# Notebook: fitting a nanobody to an Imm63-domain protein

The target is an Immunity protein 63 domain-containing protein from Pseudomonadota, and the sequence used may be one domain of a longer protein. The binder is a nanobody, a single antibody domain that reaches its target mainly through three loops, CDR1 to CDR3. Every structure and every binding outcome here is a computed estimate, and only experiments could confirm it.

Target sequence: MLNIIEIRQKVSDLGTRIKAPRIYSAIPDMSSGDGTPHVEIIEDEYHYVTSERGSETSRKVTKEIDQLLFWIFEDIIFSMANSFELKNRIQNKDSRRLYFTKEIELFKQINPKWVERKKKKIESILKSVPYDDDADKRVELCIKLTNSGYSSENAYEKACEKYPLPIPDND

Starting binder sequence: QVQLQESGGGLVEAGGSLRLSCLGSGLIYRLKTMGWFRQAPGKEREFVASIDWLEGTTNYADSVKGRFTISRDNAKNTVYLQMSSLKPEDTAVYYCAGKSALGGYVWGQGTQVTVSS

Structure prediction before any mutation:
């Protein structure tokens, strides 16, 4: 079992490989009250916990340091990949295209063994929610139609006629 | 730049049902988790339910387990809270909320739910 000091050291060492901002690597050992995750070490378990003003919103539990570090880096990489995508946005493309590519690139620099796990998660997501390059245009049109007097249901139907939904892959 | 628009609040009899909706606009995938909090008069805001926007994993406060169901429709950028078996104790302002992985929350304006006996 690692203590919180040792966990912070591992996160700092791994984070250096991807130039993670120092603030993302500071792992709290108690609730910050603002949704920032913290780590509790209880007997032989690592708990990865989020809460809002004392109201607990999530608690993930593992006995394995590798699993705890994977959860921590999923959150760090989520933030870094989103920042990268925002700065390099490709017009008229689903933002997840660039986000997922960057996410995998960052995981590869930290721990190649985690890459396969993340690829499987991405595949599962895309089977049910395929890339949708027109999603933002469809939502924008739906809002404009609702503001002009259409019901929400009719606005959505009209927006989908102009910007059809992608067809999920159900193989 | 994510904006949250709530709808579906109102007055309902005890034992009744109500569905809240929260439409997200802007860069919705910048949020990891979407969910609902509530605040009754004279009480602190409390967690109700959450759903991971991409992975679909849900969490519920103990006080609503078995009665409330959170769901999402990624194509509509919408999160729903189906409330059933409503009690007067569920009377509160319900807030839609979203958070990034390491960032703070984005909040909706709140919608009143009132459960009469």
């Amino acid at each position: 079992m690692l203590n919180i000091i040792e966990i912070r050291q591992k996160v700092s060492d791994l984070g250096t490989r991807i130039k993670a901002p120092r603030i993302y690597s500071a792992i709290p050992d108690m609730s910050s009250g603002d949704g920032t995750p913290h780590v509790e070490i209880i007997e032989d378990e690592y708990h990865y916990v989020t809460s809002e003003r004392g109201s607990e919103t999530s608690r993930k539990v593992t006995k394995e340091i590798d699993q705890l570090l994977f959860w921590i880096f999923e959150d760090i990489i989520f933030s870094m990949a989103n920042s990268f995508e925002l700065k390099n946005r490709i017009q008229n493309k689903d933002s997840r295209r660039l986000y997922f590519t960057k996410e995998i690139e960052l995981f590869k620099q930290i721990n190649p063994k985690w890459v396969e796990r993340k690829k499987k998660k991405i595949e599962s997501i895309l089977k049910s929610v395929p890339y949708d390059d027109d999603a933002d245009k469809r939502v924008e049109l739906c809002i404009k139609l609702t503001n002009s007097g259409y019901s929400s249901e009719n606005a959505y139907e009209k927006a989908c006629e102009k910007y059809p939904l992608p067809i999920p892959d159900n193989d | 730049q994510v904006q949250l628009q709530e709808s579906g609040g109102g007055l309902v009899e005890a034992g009744g049902s109500l569905r809240l909706s929260c439409l997200g606009s802007g860069l919705i995938y910048r949020l990891k988790t979407m969910g609902w909090f509530r605040q009754a008069p004279g009480k602190e805001r409390e967690f109700v339910a959450s759903i991971d926007w991409l992975e679909g994993t849900t969490n519920y406060a103990d006080s609503v387990k078995g009665r409330f169901t959170i769901s999402r429709d990624n194509a509509k950028n919408t999160v729903y809270l189906q409330m059933s078996s409503l009690k007067p104790e569920d009377t509160a302002v319900y807030y839609c909320a979203g958070k990034s992985a390491l960032g703070g929350y984005v909040w909706g304006q709140g919608t009143q739910v009132t459960v009469s006996s």

Residues are numbered sequentially along each chain, not by an antibody scheme.

The site on the target is mixed. Helices supply acidic residues (Glu74, Asp75, Glu85), basic ones (Arg89, Arg96, Lys118, Lys121) and greasy or aromatic ones (Phe78, Leu86, Tyr99). A strand offers Glu52, Ser55, Thr57 and Ser58, and a loop runs through Asp34, Gly35, Thr36 and Pro37. The useful question at each step is which neighbors a changed side chain would meet.

## Arginine in place of Gly26, alanine in place of Leu102

With arginine in place of Gly26 in CDR1 and alanine in place of Leu102 in CDR3, the overall complex is predicted to be far more loosely bound. The working design stays as it is. Gly26 has no steady contact with the target, while Leu102 sits against the target's Tyr24, Pro37, Asp75 and Ile76. The variant gives no reliable pose, so its new contacts can't be read. One likely factor is that alanine is too small to replace leucine's greasy bulk, though the arginine may also contribute.

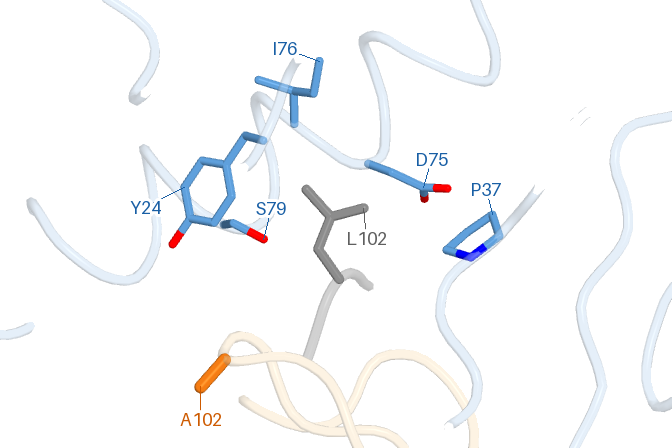
Alanine in place of the binder's Leu102, laid onto the earlier design's pose, near the target's Tyr24, Pro37, Asp75, Ile76 and Ser79; old side chain gray, new one orange, target residues blue. In every panel, a dashed line is a polar contact in that particular model; only those that persist from model to model count as bonds in the text.

## Isoleucine in place of Met34, aspartate in place of Asn59

Looked at isoleucine in place of Met34 in CDR1 and aspartate in place of Asn59 in CDR2 today. Predicted call: enhances binding. Both changes are carried forward. Residue 34 has no steady target contact before or after. At 59, asparagine only brushes the target's Thr57 and Ser58, whereas aspartate rests more firmly on Ser58. Elsewhere, the binder's Lys32 gives up a salt bridge with Asp75 but also moves away from the like-charged Lys60. The contacts don't settle which change helps.

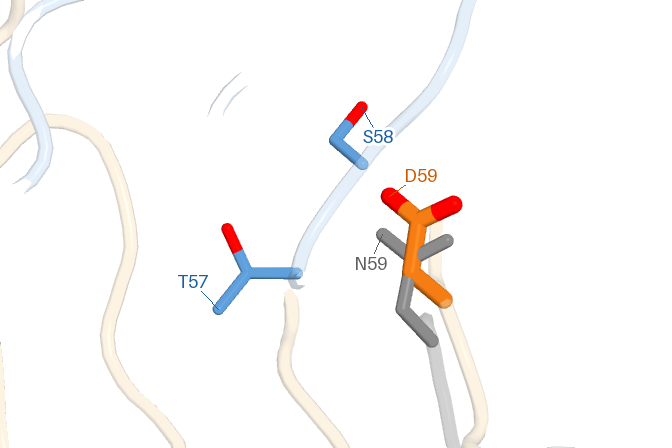
Aspartate in place of the binder's Asn59, beside the target's Thr57 and Ser58.

## Asparagine in place of Tyr29, serine in place of Arg30

For the variant with asparagine in place of Tyr29 and serine in place of Arg30, both in CDR1, binding to the target probably persists about unchanged. The working design is kept without them. Tyr29 lies against the target's Arg96; asparagine instead hydrogen-bonds to Ser95. Arg30 packs against Leu86, while serine just grazes Phe78 and Asn82. The binder's Leu27 picks up Leu86, but Arg45 loses its salt bridge with Glu52, and Tyr105 loses its packing on Asp34 and Gly35. Perhaps these gains and losses roughly cancel.

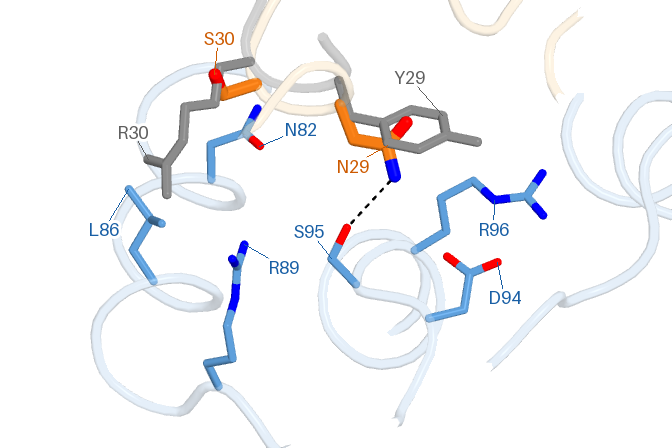
Asparagine in place of Tyr29 and serine in place of Arg30 on the binder, near the target's Asn82, Leu86, Arg89, Asp94, Ser95 and Arg96.

## Aspartate in place of Leu102, serine in place of Tyr105

Should aspartate replace Leu102 and serine replace Tyr105, both in CDR3, recognition of the target is predicted to deteriorate sharply. Neither change is kept. Leu102 now packs on the target's Tyr24, Asp75, Ile76 and Ser79, and Tyr105 covers Asp34, Gly35 and Glu52. No trustworthy pose comes out for the variant. A plausible reason is that aspartate brings a negative charge to a greasy spot beside the target's own Asp75, while serine gives up an aromatic ring. The two effects can't be separated.

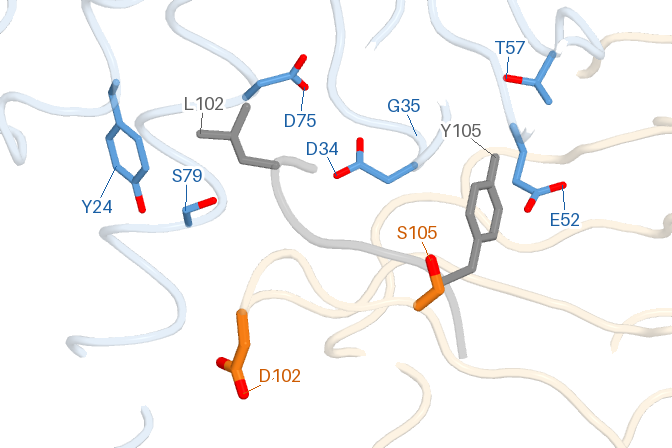
Aspartate in place of Leu102 and serine in place of Tyr105 on the binder, laid onto the earlier design's pose, near the target's Tyr24, Asp34, Gly35, Glu52, Thr57, Asp75 and Ser79.

## Isoleucine in place of Leu31, phenylalanine in place of Lys32

In terms of predicted binding, isoleucine in place of Leu31 with phenylalanine in place of Lys32, both in CDR1, is a large step backward from the working design, which stands. Leu31 grazes the target's Phe78, and Lys32 packs on that same residue. The variant's pose is too uncertain to show what replaces them. Phenylalanine might suit Phe78, but it lacks lysine's positive charge in a neighborhood that includes Glu74 and Asp75, which may be part of the cost.

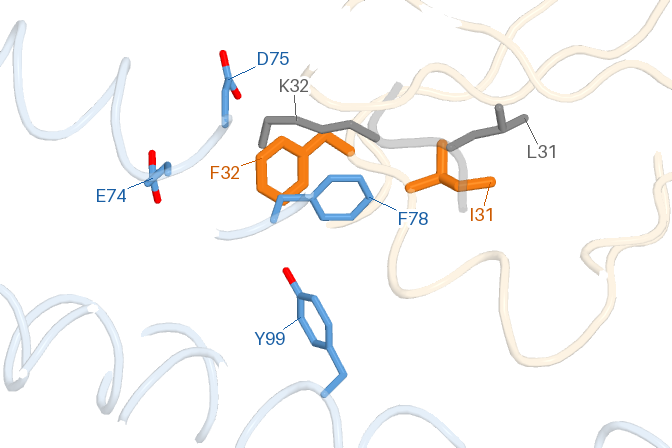
Phenylalanine in place of Lys32 and isoleucine in place of Leu31 on the binder, near the target's Glu74, Asp75, Phe78 and Tyr99.

## Isoleucine in place of Leu31, phenylalanine in place of Tyr105

log: mut=isoleucine for Leu31 + phenylalanine for Tyr105 vs ref=the working design -> much worse (predicted). The working design is unchanged. Leu31 makes its light contact with the target's Phe78, and Tyr105 packs on Asp34, Gly35 and Glu52. Again there is no dependable pose to compare. Phenylalanine keeps the ring and loses only tyrosine's hydroxyl, and isoleucine is the same size as leucine, so the known contacts don't explain so large a drop.

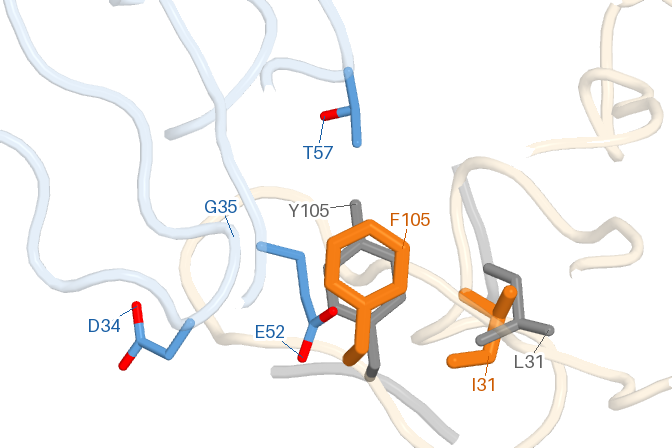
Phenylalanine in place of Tyr105 and isoleucine in place of Leu31 on the binder, near the target's Asp34, Gly35, Glu52 and Thr57.

## Phenylalanine in place of Tyr29, valine in place of Leu31

With phenylalanine in place of Tyr29 and valine in place of Leu31, the overall complex seems much more loosely bound in the model. Both changes are dropped. Yet residue 29 still packs on the target's Arg96, and residue 31 still skims Phe78. The binder's Leu23 even gains Val139 and Cys142, and Arg30 gains a salt bridge with Glu85. Tyr105 does lose Asp34 and Gly35, but the asparagine and serine pair at 29 and 30 shows the same loss at no clear cost. The contacts leave this result unexplained.

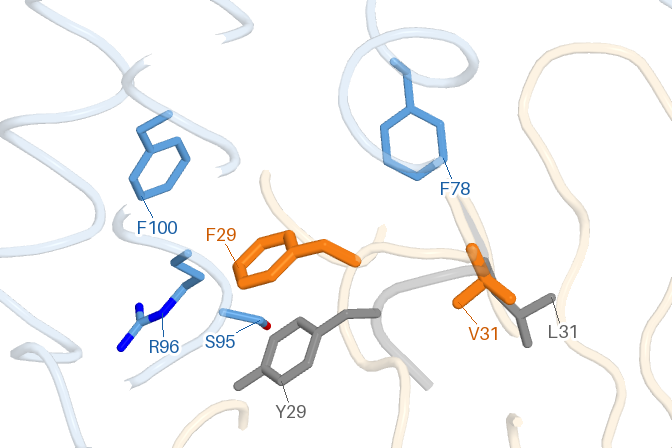
Phenylalanine in place of Tyr29 and valine in place of Leu31 on the binder, near the target's Phe78, Ser95, Arg96 and Phe100.

## Phenylalanine in place of Arg30, isoleucine in place of Leu31

Looked at phenylalanine in place of Arg30 and isoleucine in place of Leu31 today. Predicted call: strongly reduces binding. The working design keeps Arg30 and Leu31. Arg30 packs on the target's Leu86, and Leu31 lightly meets Phe78; the variant has no reliable pose. Losing arginine's charge is a weak explanation by itself, since serine at 30 is predicted to be tolerated alongside Asn29. The share of each change remains open.

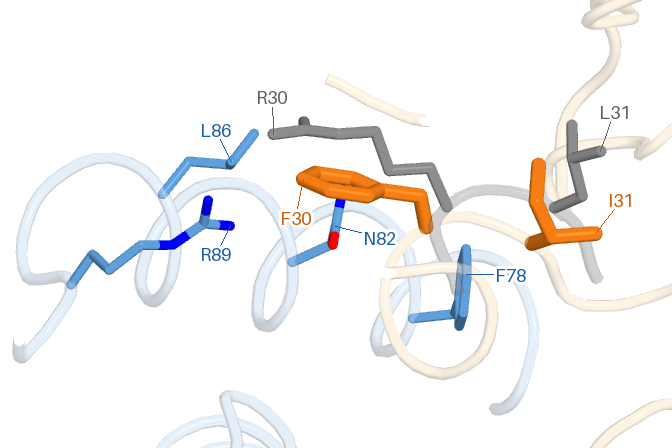
Phenylalanine in place of Arg30 and isoleucine in place of Leu31 on the binder, near the target's Phe78, Asn82, Leu86 and Arg89.

## Asparagine in place of Asp59, glycine in place of Ser100

For the variant with asparagine in place of Asp59 and glycine in place of Ser100, binding to the target probably improves. Both changes are carried forward, which returns residue 59 to its starting identity. Asparagine still rests on the target's Ser58, and Gly100, in CDR3, now grazes Phe78 where serine has no steady contact. Around them, the binder's Lys32 regains its salt bridge with Asp75, Leu23 reaches Ile143 and Asn77 reaches Val139. The restored charge pairing may help, but neither change can be credited alone.

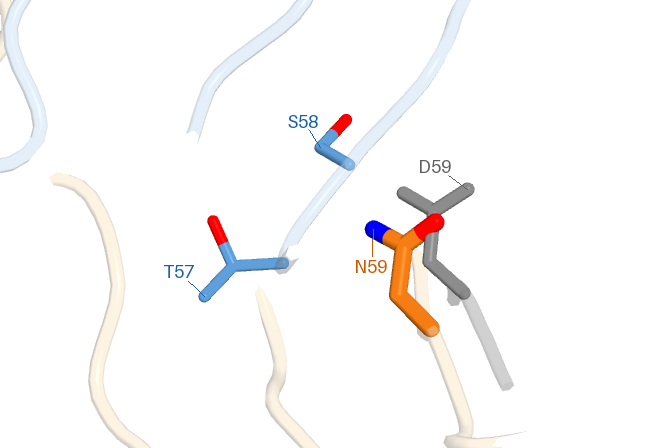
Asparagine in place of the binder's Asp59, beside the target's Thr57 and Ser58.

## Arginine in place of Tyr29, arginine in place of Gly100

Should arginine replace both Tyr29 and Gly100, recognition of the target is expected to deteriorate greatly. The working design holds. Tyr29 now only brushes the target's Phe78, Asn82 and Ser95. Arg29 finds a salt bridge with Asp94, and its backbone hydrogen-bonds to Tyr99, but it also lies against the like-charged Arg96. Arg100 makes no steady contact. The binder's Arg30 gains Asn82, while Lys32 loses Phe78 and Glu55 loses its salt bridge with Lys118. Repulsion from Arg96 may offset some of the new bonding.

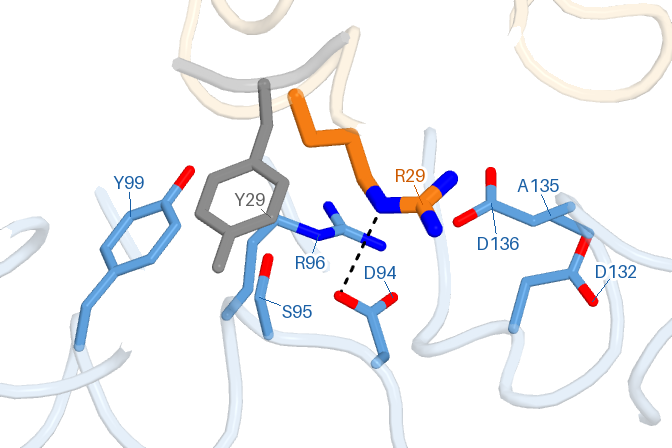
Arginine in place of the binder's Tyr29, near the target's Asp94, Ser95, Arg96, Tyr99, Asp132, Ala135 and Asp136.

## Aspartate in place of Leu27, leucine in place of Gly104

In terms of binding, aspartate in place of Leu27 in CDR1 with leucine in place of Gly104 in CDR3 is predicted to be a large step backward from the working design. Neither is kept. Leu27 packs on the target's Arg89; aspartate forms a salt bridge there and a hydrogen bond to Ser95, but sits close to the like-charged Glu85. Gly104 shares a backbone-to-backbone hydrogen bond with Asp34, and leucine has no steady contact. The binder's Arg45 also loses its salt bridge with Glu52. Leucine's added bulk may be what disturbs the Asp34 contact.

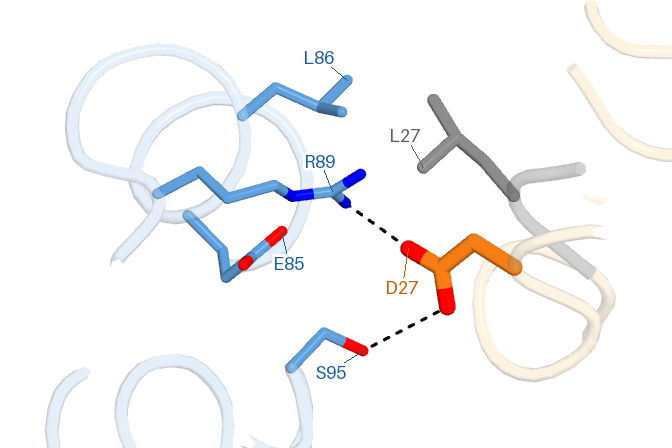
Aspartate in place of the binder's Leu27, near the target's Glu85, Leu86, Arg89 and Ser95.

## Tyrosine in place of Ser50, serine in place of Gly100

log: mut=tyrosine for Ser50 + serine for Gly100 vs ref=the working design -> much worse (predicted). Both changes are set aside. Ser50, in CDR2, grazes the target's Thr57; tyrosine packs on Thr57 and Ser58 and hydrogen-bonds to Ser58. Ser100 loses glycine's light touch on Phe78. Meanwhile the binder's Leu102 loses its backbone hydrogen bond to Thr36 and its packing on Ser79. Tyrosine's size may gain local contact at the expense of the fit elsewhere.

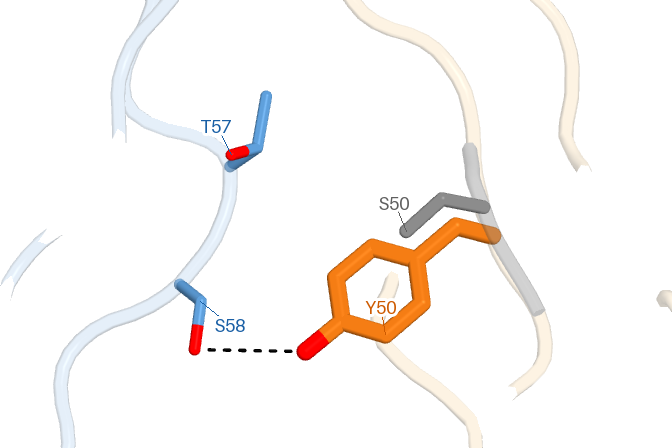
Tyrosine in place of the binder's Ser50, beside the target's Thr57 and Ser58.

## Histidine in place of Ser50, phenylalanine in place of Ala101

With histidine in place of Ser50 and phenylalanine in place of Ala101, the overall complex is modelled as much more loosely bound. The working design keeps Ser50 and Ala101. His50 packs on the target's Thr57 and hydrogen-bonds to its backbone. Phe101 spreads over Tyr24, Pro37, Asp75 and Ser79, where alanine packs on Asp75 and Phe78. But Leu102 loses its backbone bond to Thr36, Phe47 loses its backbone bond to Ser55, and Arg45 loses Glu52. Two bulkier side chains may crowd a snug interface.

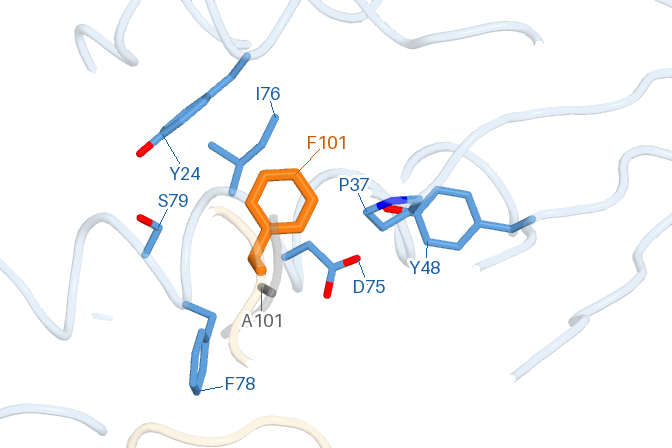
Phenylalanine in place of the binder's Ala101, near the target's Tyr24, Pro37, Tyr48, Asp75, Ile76, Phe78 and Ser79.

## Phenylalanine in place of Leu27, phenylalanine in place of Tyr29

Looked at phenylalanine in place of both Leu27 and Tyr29 today. Predicted call: strongly reduces binding. Neither change enters the working design. Phe27 packs on the target's Arg89 just as leucine does. Phe29 packs on Arg96 and Tyr99, giving up tyrosine's light touches on Phe78, Asn82 and Ser95. Phenylalanine has no polar group to offer Asn82 or Ser95, but that alone hardly accounts for the size of the fall.

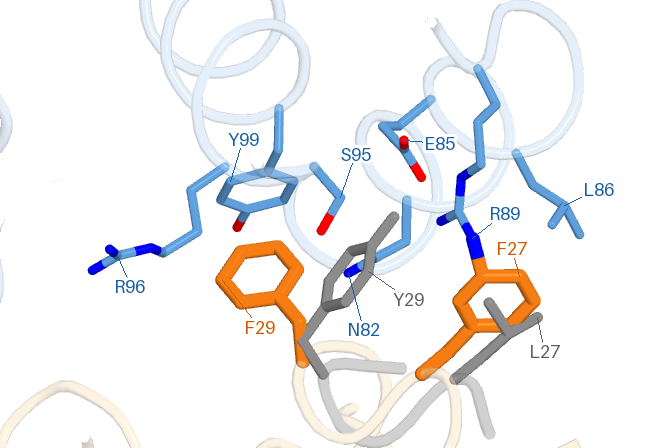
Phenylalanine in place of Tyr29 and of Leu27 on the binder, near the target's Asn82, Glu85, Leu86, Arg89, Ser95, Arg96 and Tyr99.

## Alanine in place of Arg30, glutamate in place of Leu54

For the variant with alanine in place of Arg30 and glutamate in place of Leu54, binding to the target probably deteriorates a great deal. The changes are not kept. Ala30 still grazes Phe78 and Asn82 but no longer Leu86. In CDR2, Leu54 lightly touches Arg96, Tyr99, Phe100 and Ile125. Glutamate packs on Ile125 and forms a salt bridge with Lys118, while the binder's neighboring Glu55 loses its own bridge to that lysine. Glu54 also sits near the target's Glu74 and Glu103, so like-charge repulsion may contribute.

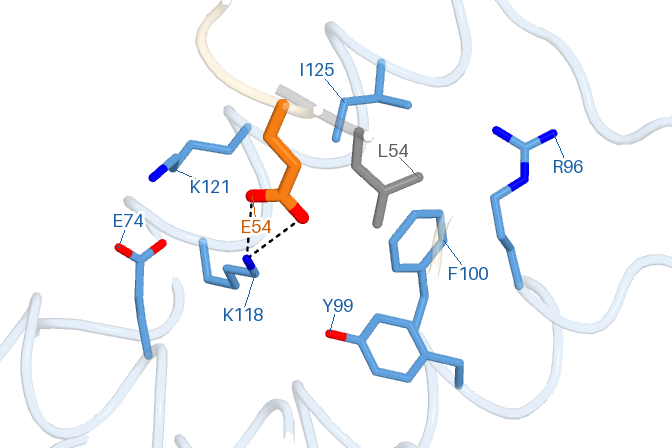
Glutamate in place of the binder's Leu54, near the target's Glu74, Arg96, Tyr99, Phe100, Lys118, Lys121 and Ile125.

## Glutamine in place of Leu27, tryptophan in place of Tyr29

Should glutamine replace Leu27 and tryptophan replace Tyr29, recognition of the target is predicted to improve. Both changes are carried forward. Leu27 packs on Arg89; glutamine instead hydrogen-bonds to Ser95 and Asp136. Where Tyr29 only brushes its neighbors, tryptophan packs on Phe78, Asn82, Ser95 and Tyr99 and hydrogen-bonds to Ser95. The binder's Arg30 gains Asn82 and a salt bridge with Glu85, though Lys32 loses its bridge to Asp75. A polar side chain at 27 and a larger aromatic one at 29 plausibly suit this surface, but they arrive together.

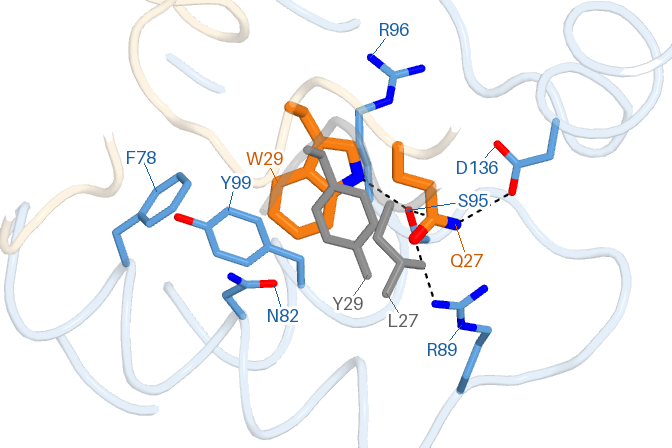
Tryptophan in place of Tyr29 and glutamine in place of Leu27 on the binder, near the target's Phe78, Asn82, Arg89, Ser95, Arg96, Tyr99 and Asp136.

## Leucine in place of Gln27, asparagine in place of Leu54

In terms of binding, leucine in place of Gln27 with asparagine in place of Leu54 is predicted to be a large step backward from the working design, which keeps Gln27 and Leu54. Leu27 loses the hydrogen bonds to Ser95 and Asp136 and merely brushes Arg89. Asn54 packs on Ile125 rather than Arg96. The binder's Trp29 loses Phe78, and Leu102 loses its backbone bond to Thr36, although Lys32 regains Asp75. Lost polar contacts at 27 may matter, as may asparagine's poorer greasy character at 54.

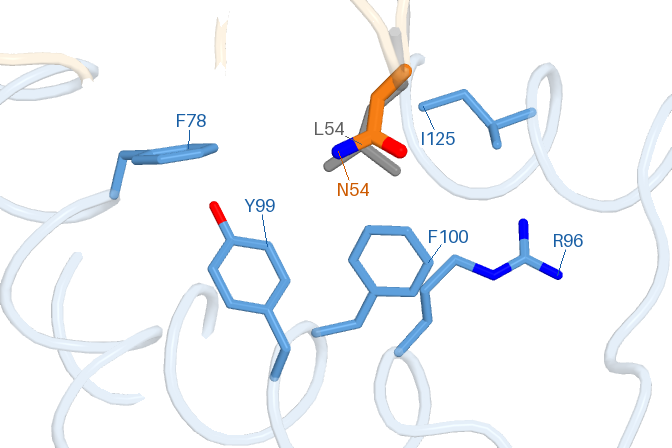
Asparagine in place of the binder's Leu54, near the target's Phe78, Arg96, Tyr99, Phe100 and Ile125.

## The design that stands

The best design overall is the one carrying Gln27, Trp29, Ile34 and Gly100, with Asn59 as at the start. It is predicted to bind far better than the starting design, and its interface is modelled with confidence.

Final binder sequence: QVQLQESGGGLVEAGGSLRLSCLGSGQIWRLKTIGWFRQAPGKEREFVASIDWLEGTTNYADSVKGRFTISRDNAKNTVYLQMSSLKPEDTAVYYCAGKGALGGYVWGQGTQVTVSS

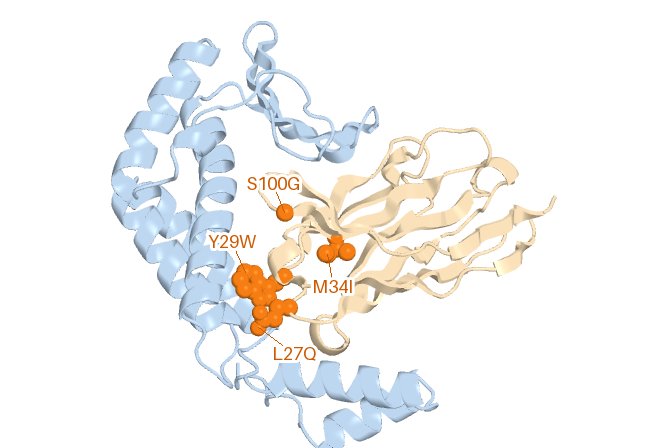
The whole final complex, with the target in pale blue, the binder in pale orange and the side chains that differ from the start as orange spheres.

## What this target wants from a binder

The predictions favor a compact CDR3 on the target's Asp34 to Pro37 loop and the nearby helix. Position 102 favors leucine: alanine and aspartate both come with large losses, though always alongside another change. Position 101 seems to favor something small, and 105 a tyrosine. Glycine at 104 preserves a backbone bond to Asp34, and glycine at 100 appears in the best design, while arginine or serine there accompanies losses. Lys99 hydrogen-bonds to the backbone of Gly35 and is untested.

In CDR1, the best predicted pairing is a polar, uncharged glutamine at 27, reaching Ser95 and Asp136, with a broad tryptophan at 29. Phenylalanine or arginine at 29 fares badly in company, whereas asparagine is tolerated with Ser30. Leucine at 31 is worth keeping, since every variant replacing it falls sharply, though never by itself. A positive charge at 32 suits the nearby acids, and Arg30 can reach Glu85, but its necessity is unproven.

In CDR2, a greasy leucine at 54 is favored over glutamate or asparagine, and a small serine at 50 over tyrosine or histidine. Asparagine and aspartate at 59 each appear in an improved design, so that choice stays open. Glu55 faces Lys118 and Lys121, and framework Arg45 faces Glu52; both pairings are sensible to protect.

The main things to avoid are negative charge near Glu74, Asp75 and Glu85, positive charge against Arg96, and extra bulk where the fit is already close. New local contacts are no guarantee: several variants gain them and are still predicted to bind far worse.